# Nanobody substitutions against a RelE/ParE family toxin

The target is a type II toxin-antitoxin system RelE/ParE family toxin from Actinomycetota.

Target sequence: MQTFISVKYEVKFTGGALRDLDALPSAIAWAVLAFCDGPLAENSKRVGKALRNQLNGLHSARRGESRIIYRVDETVVTVDVVRIRHRAQAYQGKA

Starting nanobody, numbered sequentially like the target: QVQLQESGGGLVQAGGSLRLSCAASGNTDKFQAMGWYRQAPGKEREFVAAISIAGITKYADSVKGRFTISRDNAKNTVYLQMNSLKPEDTAVYYCASEDGEYWGQGTQVTVSS

Co-folded model of the target and the binder:
């Protein structure tokens, strides 16, 4: 028997993620908030992929030009957004 | 199918406070993040604040520390508490869905010196 109803996770932002969101242009911030309210909360493991090595325990999902880095805690049914990286910012001194 | 109704605008003296409300009705299953924009005469519409359904907020720099956005998900209503108002805050304030797809008709806020 298949369930077609996803469990909706509570999405929280770390201080780092809040600062990242604050720095985004408004249109991009709106897109990130909408993603977190819907797809991320409903299907956190499907909408992104697990990261490896030094980033073990984190996931990454892409929304347009932004990457959302997050941790899924199935025990308390939460998603902790750790970072939001905008693709244009990836060129700023990170060579 | 979706209606946004702003209220709470008016005339207030500089330094004063106002609280705007925006009630969403209709097919609100499609409203997740909501927010406010404003437009002064002769100026472009500008972002003011947004709030996600989980309560995550974003503010324009010009209003940080003075304005607070909040929401009551049971009522599908978003609020904008505006403190320490300045004449520069005079504008029509619009409630908007996440990306501006749906807008209210606007409510006038006038701040006199």

All structures and binding effects described here, however plausible, are computed rather than measured.

## Step 1: I53W

The CDR2 substitution I53W is disfavored by the calculation. Neither the starting nanobody nor the variant adopts a reliable pose on the target, so contacts cannot explain the difference. The starting design remains the parent sequence.

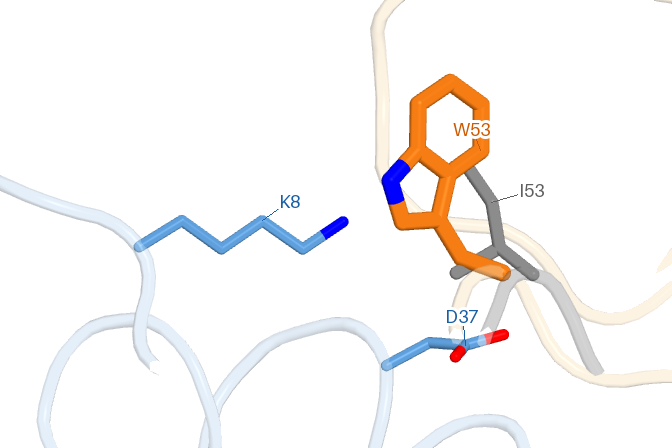
I53W near target K8 and D37, with the old side chain gray, the new one orange and target residues blue. Each close-up shows one of several predicted models, with close polar atoms joined by dashes; the description keeps to bonds found in a majority of the models.

## Step 2: D99E

With D99E in CDR3, the modelled interaction gets stronger. A defined pose emerges, in which E99 rests against the target's helical W30 and A31 and forms a salt bridge with its strand residue R63. Glutamate keeps the charge and adds a methylene, and that reach may help in this background. D99E is carried forward.

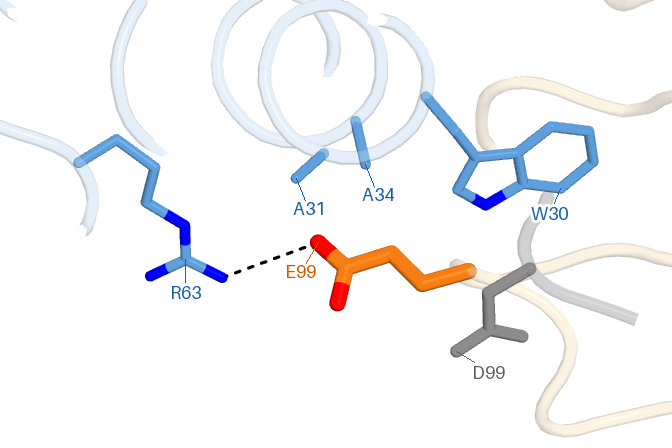
D99E with target W30, A31, A34 and R63.

## Step 3: I56L and E99W

Combining I56L in CDR2 with E99W in CDR3 is predicted to be severely damaging. In the parent sequence, I56 lies against target F13 and L33, while E99 pairs with target R63. The variant has no dependable pose. Leucine changes the branching and tryptophan replaces charge with bulk, but their effects cannot be separated.

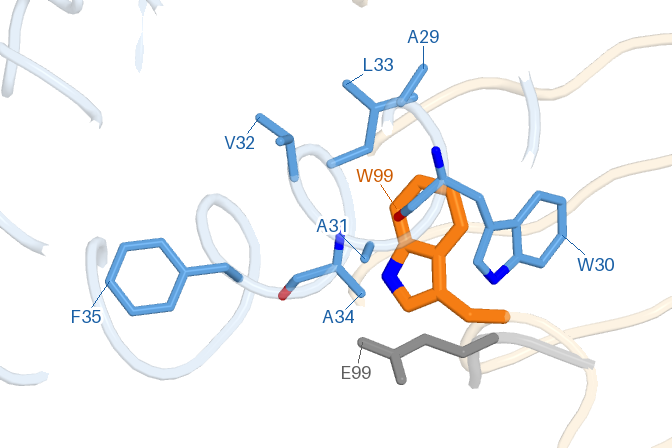
E99W superimposed on the parent's pose, with target residues A29 through F35.

## Step 4: G35S and E99L

The predicted effect of G35S in CDR1 together with E99L is strongly negative. Binder G35 only grazes target W30 in the parent, and the variant cannot be placed reliably. Serine might crowd that ring, and leucine cannot pair with target R63. Either could be responsible.

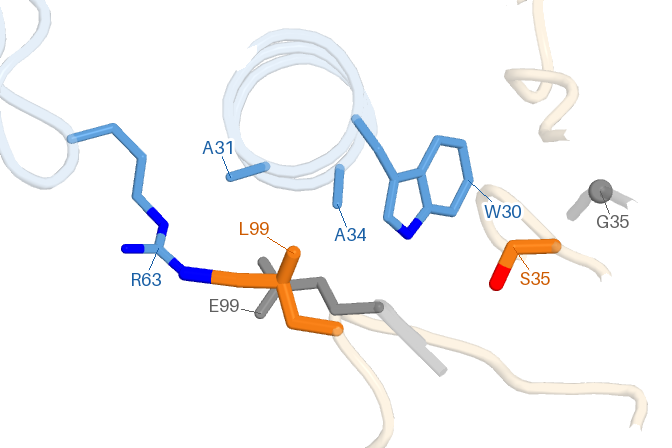
E99L and G35S with target W30, A31, A34 and R63.

## Step 5: G35R and I53T

When G35R accompanies I53T, the modelled interaction gets much weaker. The parent's I53 touches target D37 and hydrogen-bonds to it through the backbone, but the variant has no settled orientation. Arginine may be too large beside target W30, although a contribution from threonine cannot be excluded.

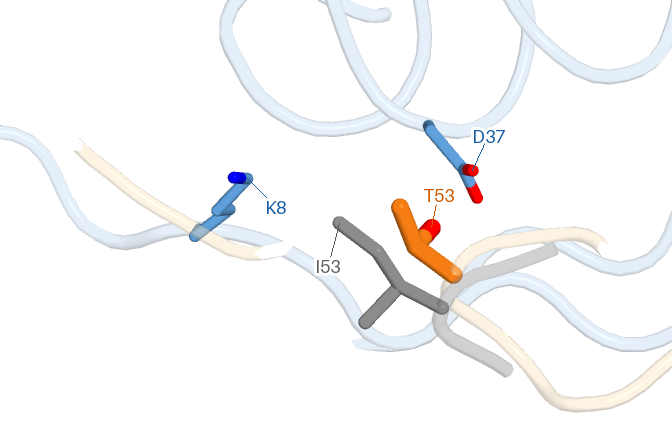
I53T superimposed on the parent's pose, with target K8 and D37.

## Step 6: A50R and S97A

A50R in CDR2 plus S97A in CDR3 is heavily disfavored by the calculation. In the parent, A50 sits against target W30 and S97 brushes it, whereas the variant's placement is uncertain. A long, charged arginine plausibly suits this nonpolar surface poorly, but neither substitution is tested alone.

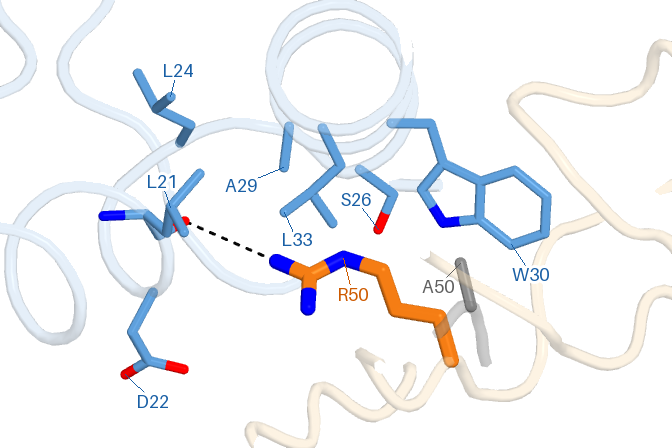
A50R with target L21, D22, L24, S26, A29, W30 and L33.

## Step 7: A50I

The substitution A50I is predicted to be highly advantageous. Alanine reaches only target W30, while isoleucine also meets target L33, about one helical turn away. The larger hydrophobic group probably fills the space between them.

The surroundings adjust as well: binder A33 gains contact with target W30, framework Y37 hydrogen-bonds to it, and framework F47 loses touch with it. A50I joins the parent sequence.

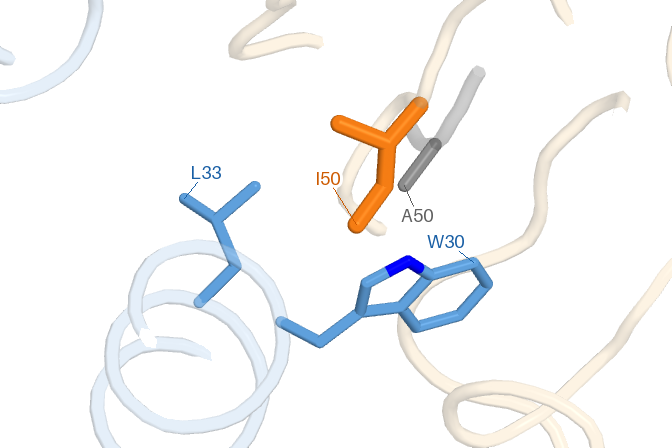
A50I with target W30 and L33.

## Step 8: A33P

For A33P in CDR1, the predicted effect is positive. Alanine contacts target W30 and makes a backbone hydrogen bond to target D37. Proline gives these up and settles against target L33, A34 and D37. Its compact, nonpolar ring may fit the helix surface better while stiffening the loop. A33P is retained.

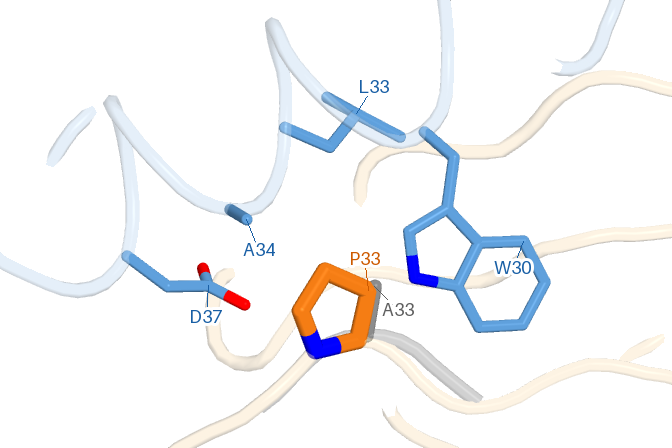
A33P with target W30, L33, A34 and D37.

## Step 9: P33N

The modelled interaction gets far weaker with P33N. Asparagine hydrogen-bonds to the backbone of target W30 and still touches target L33, but loses proline's contacts with target A34 and D37. The new bond apparently does not repay the cost of a polar, more flexible residue here, so proline stays.

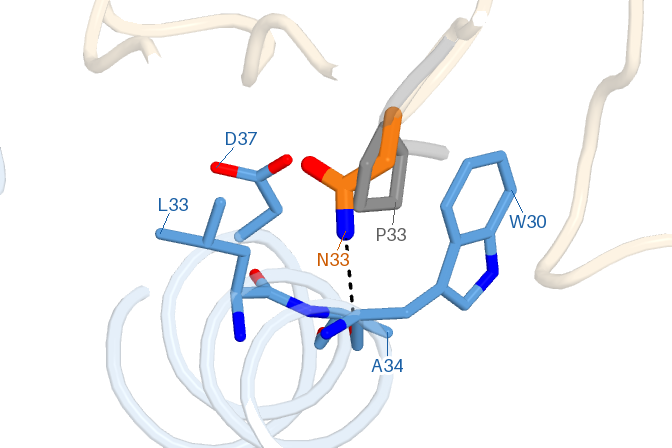
P33N with target W30, L33, A34 and D37.

## Step 10: G100A

G100A in CDR3 is predicted to be tolerated, with essentially no change. Glycine and alanine both merely skim target W30. Binder E99 gains a contact with target A34, without evident benefit, and the parent keeps G100.

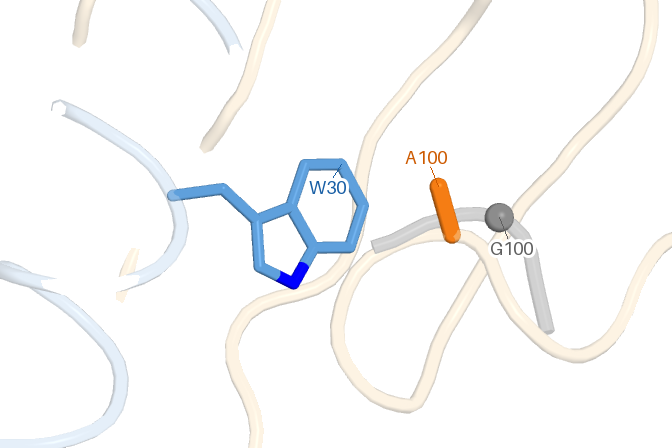
G100A with target W30.

## Step 11: I53L

The calculation is indifferent to I53L. Leucine, like isoleucine, lies against target D37 and hydrogen-bonds to it through the backbone. That bond needs no particular side chain, which may explain why the isomers are interchangeable. I53 is kept.

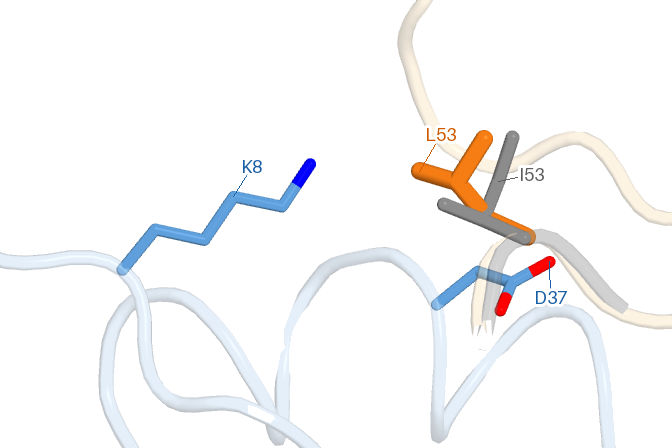
I53L with target K8 and D37.

## Step 12: E99D

Reverting CDR3 with E99D has a neutral predicted effect. In the current parent, E99 contacts target W30 but shows no salt bridge with target R63. Aspartate keeps the W30 contact and adds target A27. The earlier advantage of glutamate therefore seems to depend on the surrounding sequence. E99 remains.

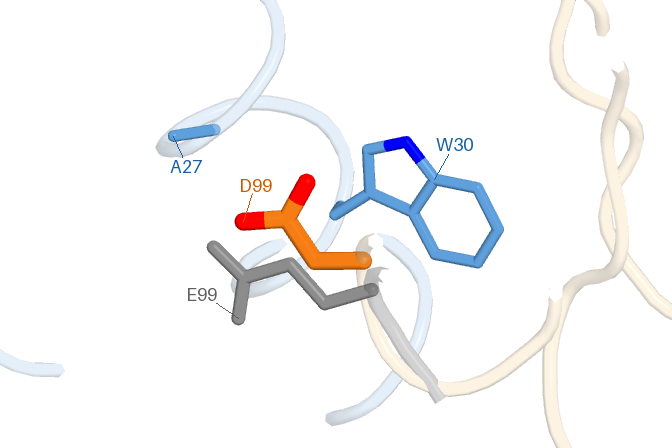
E99D with target A27 and W30.

## Step 13: A96S

With A96S in CDR3, the modelled interaction is about as strong as before. Both small residues make only glancing contact with target W30, so the hydroxyl probably has little to gain or disturb. Binder P33 loses its contact with target D37 at no apparent cost. The parent is unchanged.

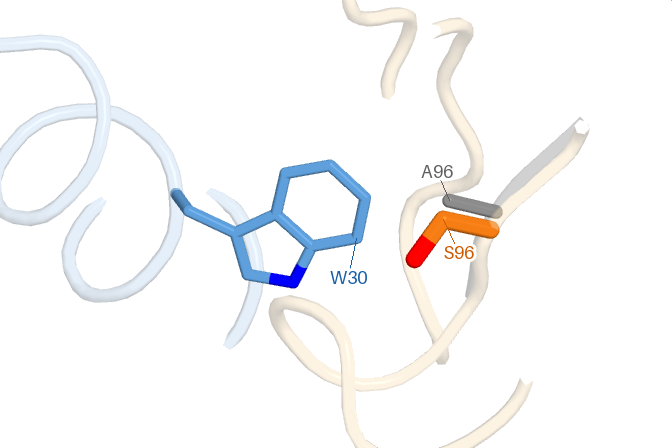
A96S with target W30.

## Step 14: A96Y

A96Y is predicted to be tolerated but brings no gain. Tyrosine makes fuller contact with target W30 than alanine does, and binder E98 also reaches that ring, while E99 loses it. These shifts may simply offset one another. Alanine is kept.

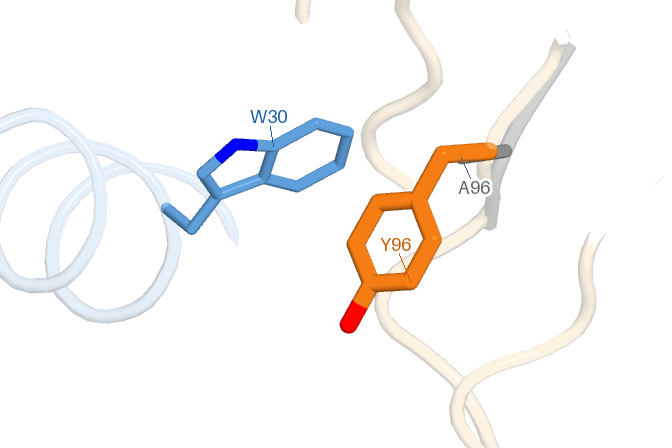
A96Y with target W30.

## Step 15: S52V

The CDR2 substitution S52V is predicted to be very damaging. Serine sits against target L33, whereas the valine variant lacks a trustworthy pose. Although valine is more hydrophobic, its branched side chain may not fit, or the loop may need serine's hydroxyl to hold its shape. S52 stays.

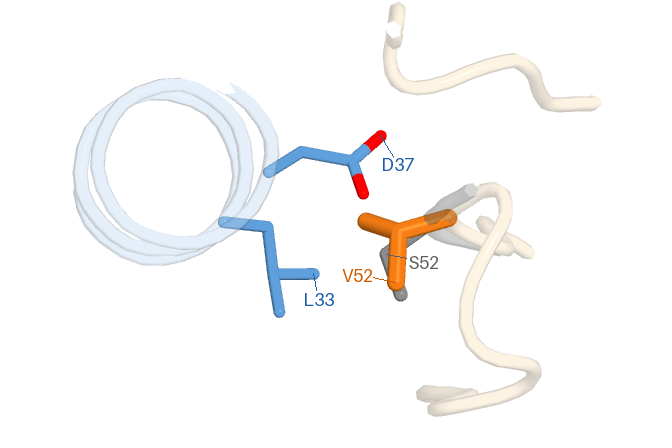
S52V with target L33 and D37.

## Step 16: F31Y and I53W

Together, F31Y in CDR1 and I53W are favored by the calculation. Binder F31 has no stable target contact, while Y31 lies against the target's loop residue K8. W53 preserves isoleucine's contact and backbone hydrogen bond with target D37, and binder A54 adds its own backbone bond to that residue. Less favorably, binder P33 loses contact with D37 and framework D61 approaches the like-charged target D22.

The new contacts plausibly outweigh these costs, but neither substitution is isolated in this background. Both enter the parent sequence.

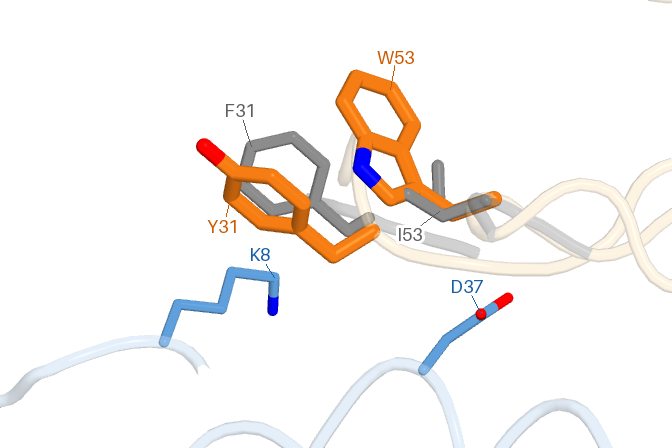
I53W and F31Y with target K8 and D37.

## Step 17: W53Y

W53Y leaves the modelled interaction practically unchanged. Tyrosine reproduces both the contact and the backbone hydrogen bond with target D37, suggesting that the indole ring itself is not required. The parent retains W53.

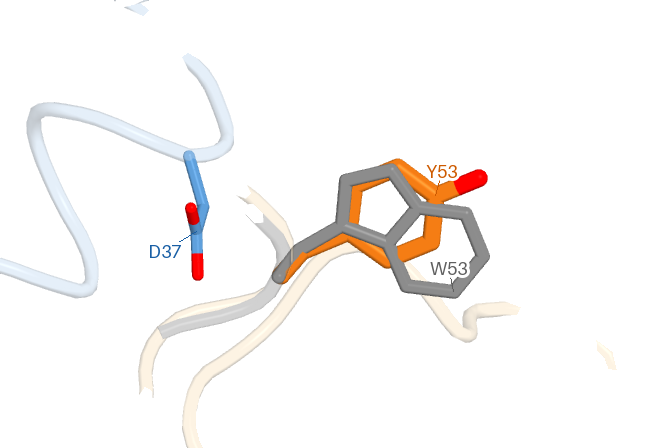
W53Y with target D37.

## Step 18: I50G

For I50G, the predicted effect is sharply negative. Isoleucine spans target W30 and L33, and without its side chain no convincing pose remains. This agrees with the gain from A50I and suggests that the site needs hydrophobic filling. I50 is kept.

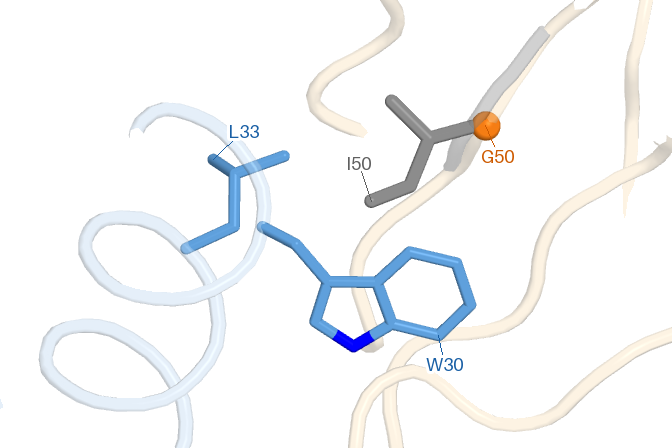
I50G superimposed on the parent's pose, with target W30 and L33.

## Final design

The best design comes from step 16 and carries F31Y, A33P, A50I, I53W and D99E. Its interface is modelled with confidence, and its predicted binding is far stronger than that of the starting nanobody.

Final sequence: QVQLQESGGGLVQAGGSLRLSCAASGNTDKYQPMGWYRQAPGKEREFVAIISWAGITKYADSVKGRFTISRDNAKNTVYLQMNSLKPEDTAVYYCASEEGEYWGQGTQVTVSS

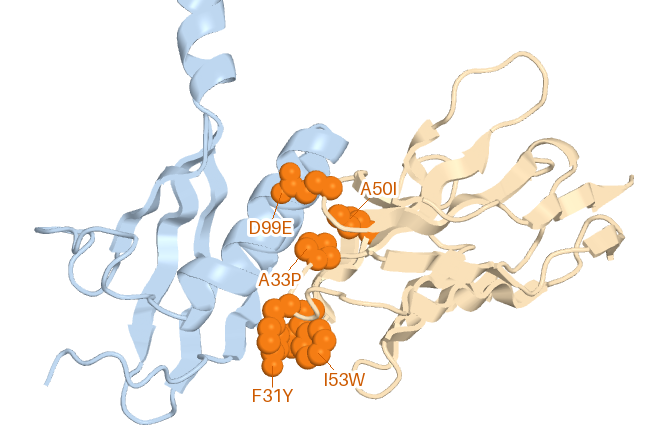
The final complex, with the target pale blue, the binder pale orange and side chains that differ from the start as orange spheres.

## What the target wants from a binder

The predictions favor nonpolar coverage of the target helix bearing W30, L33 and A34. The clearest preferences are a branched hydrophobic residue at binder position 50, proline at 33 and a small serine at 52. Binder Y37, A96 and E99 also surround target W30, while I56 covers target F13 and L33.

Polar contacts border this core. The backbone at binder positions 53 and 54 hydrogen-bonds to target D37, and position 53 accepts isoleucine or leucine in one background and tryptophan or tyrosine in another. Binder Y31 meets target K8. An acidic residue suits position 99, where the final glutamate pairs with target R63. Though untested by substitution, binder K58 hydrogen-bonds to the backbone of target L21, D22 and L24, and binder K64 forms a salt bridge with D22.

The calculations argue against glycine at binder position 50, asparagine at 33 and valine at 52. Arginine at 50, side chains at 35 and loss of the acid at 99 also warrant caution, although each is disfavored only in combination with another substitution. The changes tried at 96 and 100 offer no predicted gain.